# A nanobody against bacterial ribosomal protein uL29

The target is large ribosomal subunit protein uL29: MKNYELREMDIAELKLQLQELNRTMFNLRYQKITNRLENNLRIRDVRREIARVNTIITEKTKSVERKA

The starting nanobody, numbered sequentially along its chain, is: QVQLVESGGGLVQAGGSLRLSCAVSGRIDSLFAMGWFRQAPGKEREFVAGIGLSIGYTYVADSAKGRFTISRDNAKNSVYLQMDSLKPEDTALYYCAATESPSLSRRRTAEGYDYWGQGTQVTVSS

Computed backbone of the complex, before any changes:
Amino acid sequence: MKNYELREMDIAELKLQLQELNRTMFNLRYQKITNRLENNLRIRDVRREIARVNTIITEKTKSVERKA
Amino acid sequence: QVQLVESGGGLVQAGGSLRLSCAVSGRIDSLFAMGWFRQAPGKEREFVAGIGLSIGYTYVADSAKGRFTISRDNAKNSVYLQMDSLKPEDTALYYCAATESPSLSRRRTAEGYDYWGQGTQVTVSS
């Protein structure tokens, strides 16, 4: 249901969203190194979303290869 | 812990323009994204536009593409919705919203947002 929104994005949009998530992860890691991160679960949650986006990019890439 | 205050609504003729502002205060560094929603009388709240708060990636509903632009001013802790080529069907109460969730699947639905403003009325006359 709500997971379907991610799969409805094209590969180009997913890659742009991945850039947003990677910058977010960089900022969180910097906050952790400087002892300004109060909630380490935020890093885990972003890592999980990055993994989900990469999985969907891989699925879409394999779908295109099969049609070729 | 996050407060959102919308402004900039008003009455405008069809074809005109308005710029909505959303001032953000409180624990701003906990937010991953912000967006604009709207609700016309008798209709469900509808996603209009959103922006990621790291690199500023923007996404816009199909009904608003080419007419509305979302942007951000980090120095003023504000998010804007520039509305051009306004139509009577754009008449609605416009809400600013913000989320602490990194989930991309929830960025286009009201359930994905944790904080809401009180709304600013936009009325487009023919």
């Amino acid at each position: 249901m709500k997971n379907y929104e991610l799969r409805e994005m094209d590969i180009a949009e997913l890659k742009l969203q991945l850039q947003e998530l990677n910058r977010t992860m960089f900022n969180l890691r910097y906050q952790k190194i400087t002892n300004r991160l109060e909630n380490n679960l935020r890093i885990r949650d972003v890592r999980r979303e990055i993994a989900r986006v990469n999985t969907i990019i891989t699925e879409k890439t394999k779908s295109v290869e099969r049609k070729a | 812990q996050v407060q959102l205050v919308e402004s900039g609504g008003g009455l405008v003729q069809a074809g005109g323009s308005l710029r909505l502002s959303c001032a953000v205060s409180g624990r701003i560094d906990s937010l991953f994204a912000m967006g604009w929603f709207r609700q016309a009388p008798g209709k469900e709240r509808e996603f209009v536009a959103g922006i990621g708060l790291s690199i500023g990636y923007t996404y816009v509903a199909d009904s608003a593409k080419g007419r509305f632009t979302i942007s951000r001013d980090n120095a003023k802790n504000s998010v804007y919705l520039q509305m051009d080529s306004l139509k009577p069907e754009d008449t609605a109460l416009y809400y600013c919203a913000a989320t602490e969730s990194p989930s991309l699947s929830r960025r286009r639905t009201a359930e994905g947002y944790d904080y809401w403003g009180q709304g600013t009325q936009v009325t487009v006359s023919s």

All structures and binding outcomes here are computed rather than measured.

## CDR2 and CDR3 along the target's helices

Under I55N+P102R+R106D, predicted binding is far worse than for the starting design, the initial parent. In the parent, Ile55 in CDR2 lies against the target's Gln19, Glu20 and Arg23, while in CDR3 Pro102 rests on target Asp45 and Val46 and Arg106 grazes Glu5. The variant has no reliable pose. Lost nonpolar packing and a new acid beside Glu5 are both plausible causes.

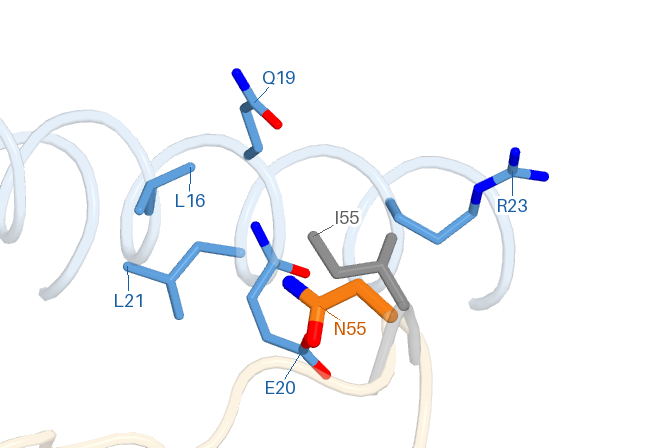
I55N on the parent's pose near target Gln19, Glu20 and Arg23, with the old side chain gray, the new one orange and target residues blue. Dashes in these pictures mark polar contacts in a single prediction; a bond that most other predictions lack is treated as absent in the text.

Following Y57E+P102G, the complex shows impaired predicted binding. The binder's Tyr57, in CDR2, hydrogen-bonds to target Glu13 and covers Leu16 and Gln17. The variant cannot be placed with confidence, but I suspect that glutamate fits poorly so near Glu13 and that glycine loosens CDR3.

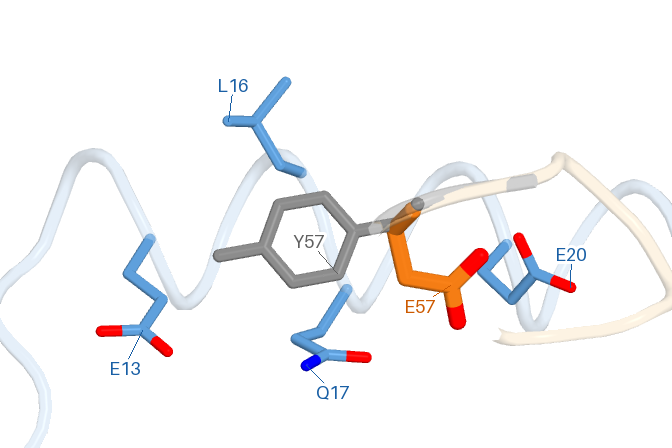
Y57E on the parent's pose, with target Glu13, Leu16, Gln17 and Glu20.

For Y57K alone, the predicted outcome is a loss of affinity, again without a dependable pose. Lysine could in principle pair with the target's Glu13, so this step suggests that complementary charge cannot stand in for a ring lying across Leu16 and Gln17.

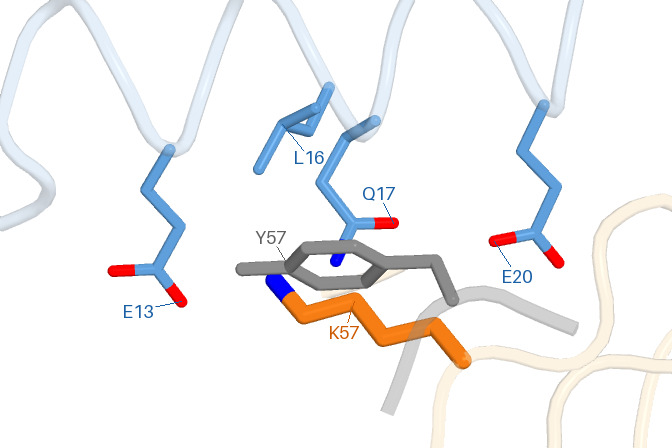
Y57K beside target Glu13, Leu16, Gln17 and Glu20.

In the P102V variant, predicted recognition of the target is about equal to the parent's. Valine covers target Asp45 and Val46 just as proline does. The binder's Glu100 gains a backbone hydrogen bond to Arg42, while Phe32 in CDR1 slips off Val46. Another small nonpolar residue apparently serves here, and the starting design remains the parent.

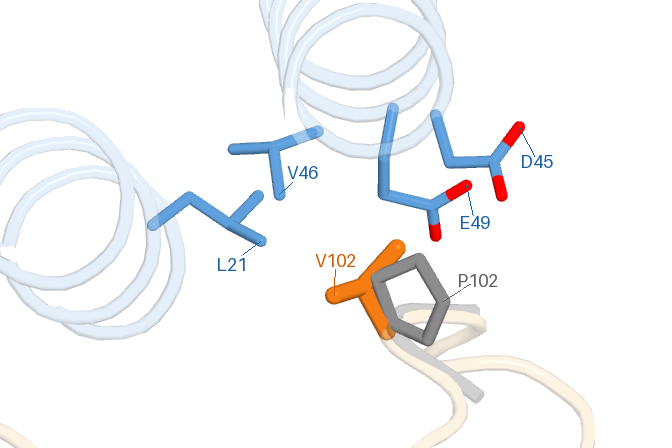
P102V with target Leu21, Asp45, Val46 and Glu49.

## CDR3 and the target's N-terminal region

Under R106Y, modelled binding is essentially unaffected, so the replacement is not kept. Arginine only brushes the target's Glu5, and tyrosine only brushes Asn3, which fits a peripheral position. The binder adds a Glu100 salt bridge to target Arg42 and a Ser105 hydrogen bond to Arg52, without evident benefit.

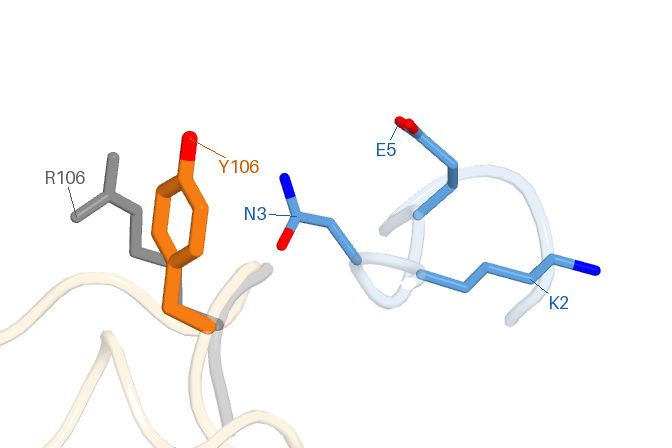
R106Y near target Lys2, Asn3 and Glu5.

Following I55E+S103H+L104R, the complex is predicted to bind less well, and its pose is uncertain. The parent's Ser103 hardly reaches target Glu49, but Leu104 nestles among Leu6, Gln17, Leu21 and Glu49, with a backbone hydrogen bond to the last. Arginine would push charge into that partly greasy pocket, and Glu55 would sit by the target's Glu20. Either could be costly.

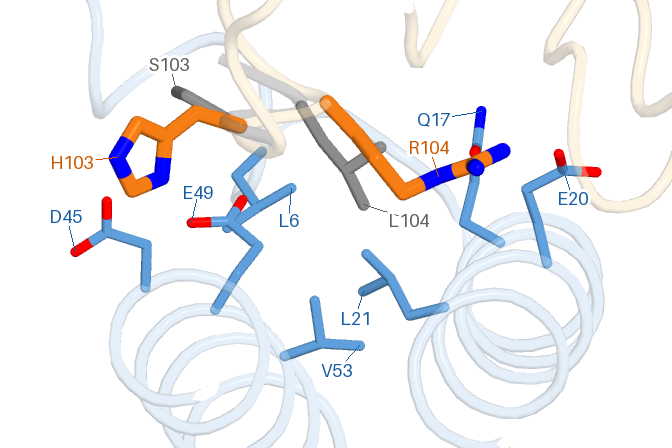
L104R and S103H on the parent's pose, with target Leu6, Gln17, Leu21 and Glu49.

With G52S+S105D+R106N, the prediction is a loss of affinity. All of these positions touch the target only lightly: Gly52 in CDR2 at Glu20, Ser105 at the N-terminal residues and Glu49, and Arg106 at Glu5. No trustworthy pose emerges, though adding an acid and removing a base near target Glu5 and Glu49 looks electrostatically unfavorable.

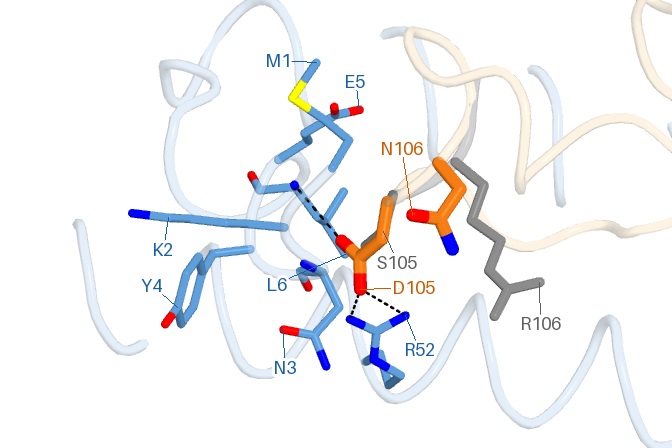
S105D and R106N near target Lys2, Asn3, Glu5 and Leu6.

In the L104I+T109Y variant, predicted recognition is greatly improved, and this becomes the parent. Ile104 keeps leucine's contacts with target Leu6, Gln17 and Leu21 and the backbone bond to Glu49, and it also reaches Met9 and Val53. Tyr109 has no persistent contact, where threonine grazed Glu5.

The binder's Ser105 now hydrogen-bonds to target Glu5, and Arg106 forms a salt bridge with it. Around target Glu20, Tyr57 gains packing, while Ser54 loses packing and Leu53 loses a backbone bond. Better filling of the hydrophobic pocket is an attractive explanation, but neither replacement is tested alone.

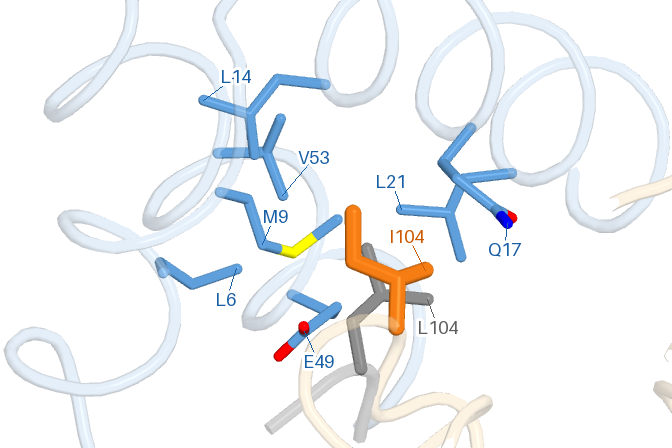
L104I among target Leu6, Met9, Leu21 and Val53.

Under S105V, predicted binding is much worse. Valine still lies against target Glu5 and Leu6 but cannot make serine's hydrogen bond to Glu5. The binder also loses the Arg106 salt bridge, Ile104's contact with Val53 and Tyr57's packing on Glu20, and hydrogen bonds gained by Leu53 and Tyr109 do not compensate. The small hydroxyl may help seat the whole loop.

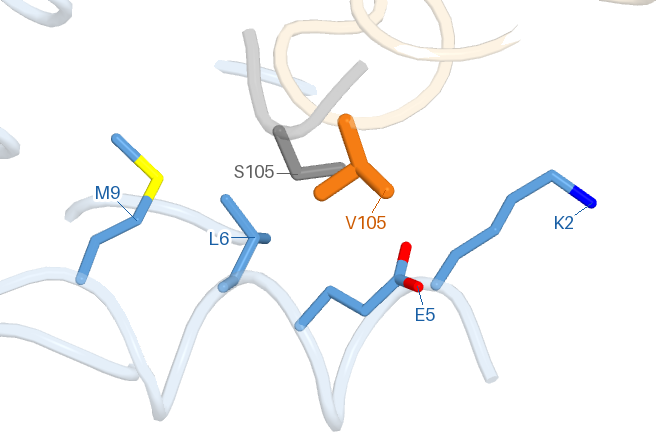
S105V beside target Lys2, Glu5, Leu6 and Met9.

## Contacts across the CDR loops

Following A33R+S54I+R106L, the complex shows severely impaired predicted binding and no settled pose. Isoleucine cannot reproduce Ser54's side-chain hydrogen bond to target Thr24, and leucine cannot keep Arg106's salt bridge to Glu5. Ala33 in CDR1 has no lasting target contact, though arginine there might crowd the binder's own loops. The step does not separate these effects.

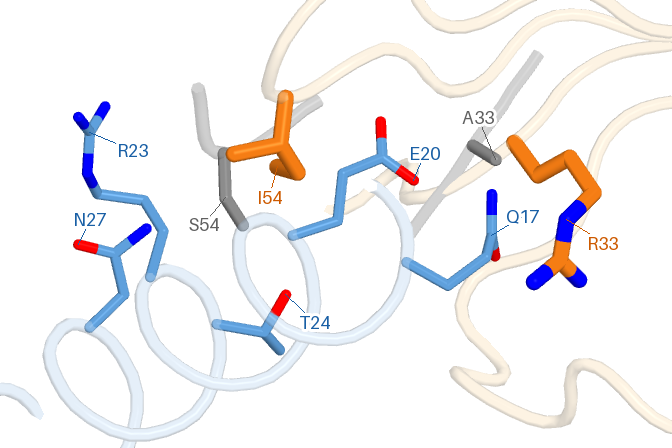
S54I and A33R with target Glu20, Arg23, Thr24 and Asn27.

For R107L, the predicted outcome is a gain of affinity, and the replacement joins the parent. Both side chains merely skim the target's Gln17, so local contacts do not explain it. Elsewhere, the binder's Phe32 moves from target Arg42 and Val46 to Glu20 and Leu21, Tyr57 packs against Glu13, and Ser105 gives up its bond to Glu5. The benefit may come from this resettling.

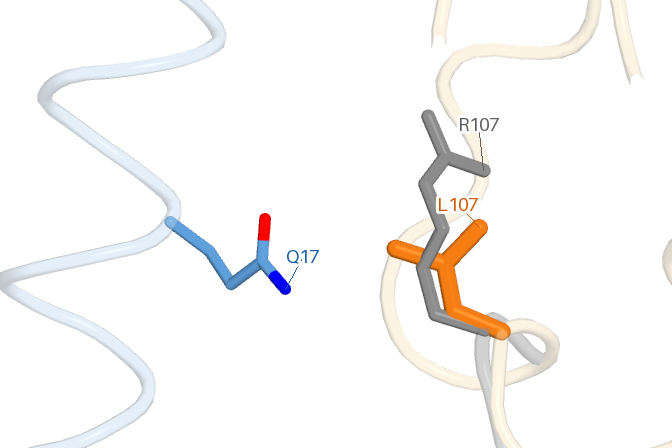
R107L near target Gln17.

In the R27N+P102R variant, predicted recognition is far poorer than in the parent, with no credible pose. Asparagine cannot form the salt bridge that Arg27 in CDR1 makes with target Glu38. Pro102 now sits on target Asp45, Val46 and Glu49, where arginine might find acidic partners but would also approach Arg42. Both steps containing P102R fare badly, though neither isolates it.

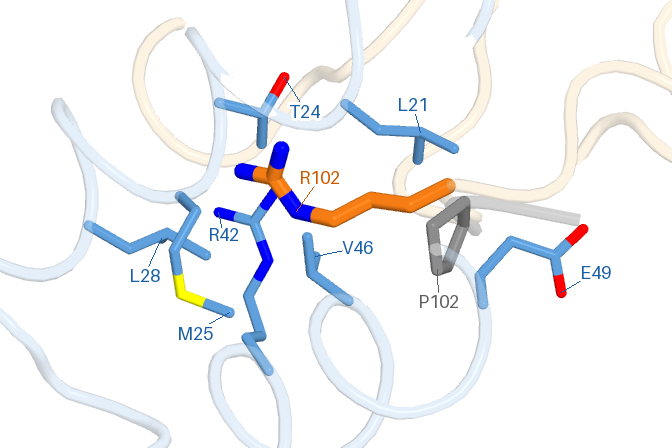
P102R on the parent's pose, with target Thr24, Arg42, Val46 and Glu49.

Under S105F, binding is expected to be worse. In this parent, Ser105 hydrogen-bonds to the backbone of target Tyr4 and fits against Tyr4, Glu5 and Leu6. Phenylalanine retains only Leu6, and the binder's Arg106 and Tyr109 both come off Tyr4. As with valine, a nonpolar side chain seems unable to hold the target's N-terminal segment as serine does.

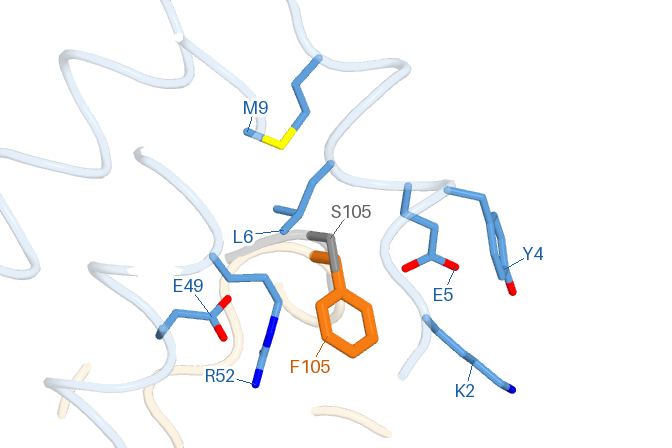
S105F with target Tyr4, Glu5 and Leu6.

Following P102Y+S103H+R106Y, the complex shows improved predicted binding, and all three are carried forward. Tyr102 keeps proline's contacts with target Asp45, Val46 and Glu49, extends to Thr24 and Arg42, and hydrogen-bonds to Arg42. His103 turns serine's glancing contact with Glu49 into a hydrogen bond, and Tyr106 rests on Tyr4 as arginine did. R106Y alone was neutral in an earlier parent, which hints at the other two without distinguishing them.

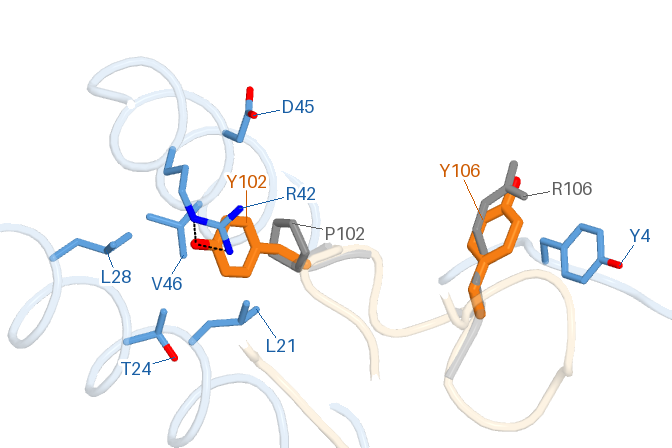
P102Y and R106Y with target Tyr4, Thr24, Arg42, Asp45 and Val46.

## Around the target's Glu20, Arg42 and Glu49

With S30Y+G56Y, the predicted outcome is a large loss of affinity. Both original residues bind through their backbones, Ser30 in CDR1 to target Arg42 and Gly56 in CDR2 to Glu20. The variant's pose is unresolved, but bulky rings could obstruct such close approaches, and position 56 may need a conformation that glycine adopts most easily.

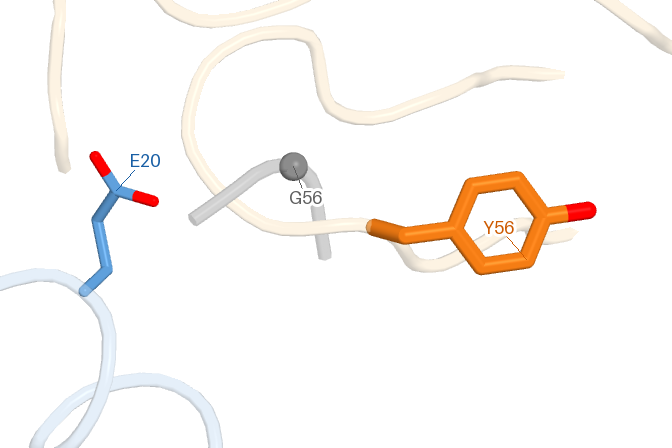
G56Y beside target Glu20.

In the S30G+Y102E variant, predicted recognition falls far below the parent's, and no clear pose remains. Glycine could still make Ser30's backbone bond to target Arg42, though it adds flexibility. Glutamate gives up Tyr102's broad ring surface and brings negative charge near target Asp45 and Glu49. I find the latter more suspect, but that is an inference.

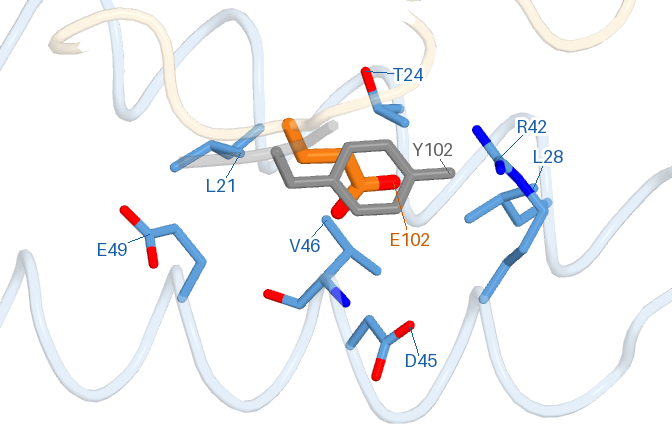
Y102E on the parent's pose, with target Arg42, Asp45, Val46 and Glu49.

Under H103Y+R108I+Y109E, modelled binding is much worse. Tyr103 only grazes target Glu49 and Arg52, losing histidine's hydrogen bond. Ile108 touches Tyr4 but forfeits arginine's salt bridge to Glu13. Glu109 keeps contact with Lys2 and trades Tyr4 for Asn3, bonding to its backbone. The binder's Ser105 also leaves Tyr4, and Ile104 exchanges packing on Val53 for Glu49. Several anchors go together, so none can take the blame alone.

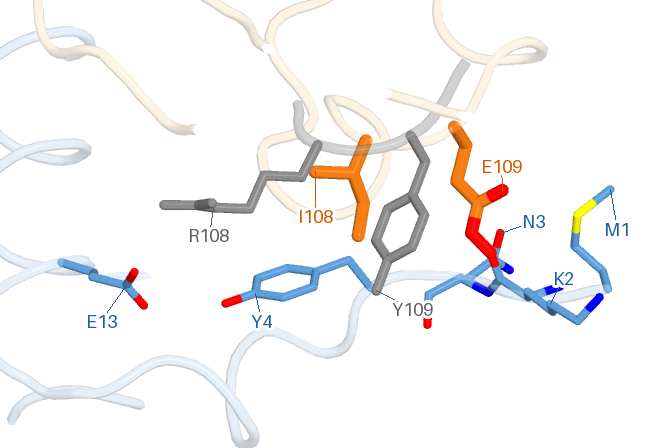
Y109E and R108I with target Lys2, Asn3, Tyr4 and Glu13.

Following L53R+I104T, the complex shows sharply impaired predicted binding. Position 53 in CDR2 scarcely meets target Glu20 with either side chain. Thr104 adds a hydrogen bond to Glu49 but no longer reaches Leu21 or Val53. The binder's His103 also loses its bond to Glu49, and Glu111 stops packing against Tyr4. An underfilled hydrophobic pocket is the likelier cause, although Arg53 may contribute.

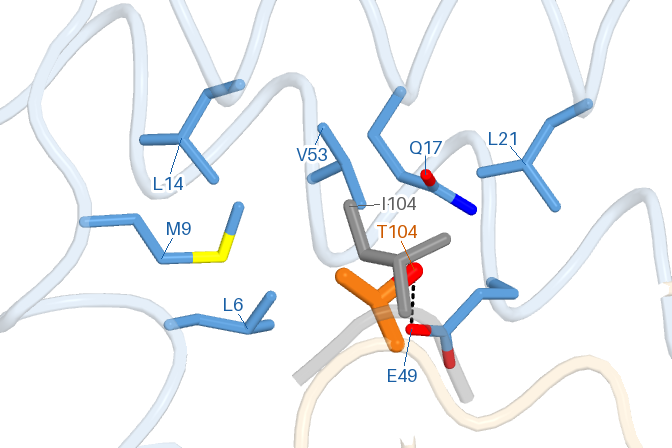
I104T among target Leu6, Met9, Leu21, Glu49 and Val53.

For Y57H, the prediction is little change in affinity, and the parent keeps tyrosine. Histidine preserves packing on target Leu16 and Glu20 and the backbone bond to Glu20. It loses Glu13 and Gln17 but hydrogen-bonds to Gln19, while the binder's Leu107 settles on Gln17 and Tyr109 engages Asn3. Given the earlier lysine result, a flat ring seems to be what counts here.

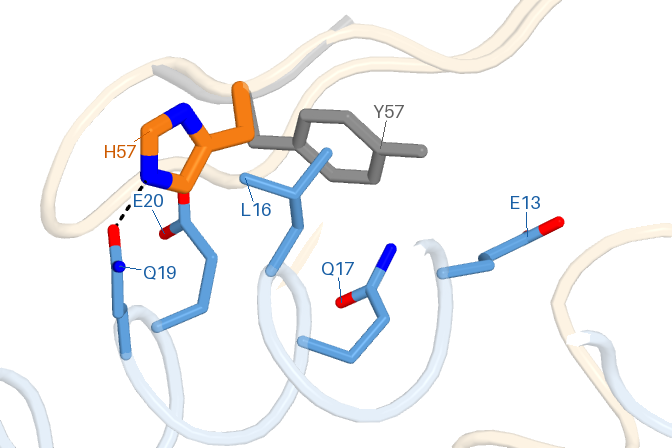
Y57H with target Glu13, Leu16, Gln17, Gln19 and Glu20.

## The whole interface

The best design carries P102Y+S103H+L104I+R106Y+R107L+T109Y, all in CDR3. It has a confidently modelled interface and is predicted to bind far better than the start.

Its sequence is: QVQLVESGGGLVQAGGSLRLSCAVSGRIDSLFAMGWFRQAPGKEREFVAGIGLSIGYTYVADSAKGRFTISRDNAKNSVYLQMDSLKPEDTALYYCAATESYHISYLRYAEGYDYWGQGTQVTVSS

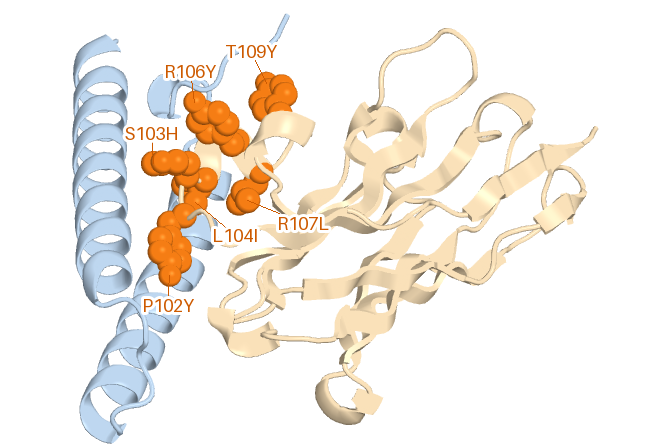
The final complex, with the target pale blue, the binder pale orange and side chains that differ from the start as orange spheres.

The predictions favor a binder that fills the target's Leu6, Met9, Leu21 and Val53 pocket with an aliphatic side chain, here Ile104. Next to it, they favor serine at binder position 105 against the target's N-terminal segment, where the binder's Tyr106, Tyr109 and Glu111 also gather around Tyr4. The best design pairs Tyr102, spanning target Thr24 to Glu49, with His103 bonding to Glu49, though their separate contributions are unknown. Leucine is preferred to arginine at 107, apparently for indirect reasons.

In CDR2, the predictions favor a ring at 57, tyrosine or histidine, over target Leu16. The binder's Ser54, Ile55 and Gly56 hold target Glu20 through their backbones and are best left alone, as are Ser30 at target Arg42 and the salt bridges from Arg27 to Glu38 and Arg108 to Glu13. The evidence for these comes only from combined replacements.

The clearest things to avoid are nonpolar side chains at binder position 105 and lysine at 57. With less certainty, the predictions also disfavor charge at 102, polar or charged residues at 104 and 55, and bulk at 30 and 56.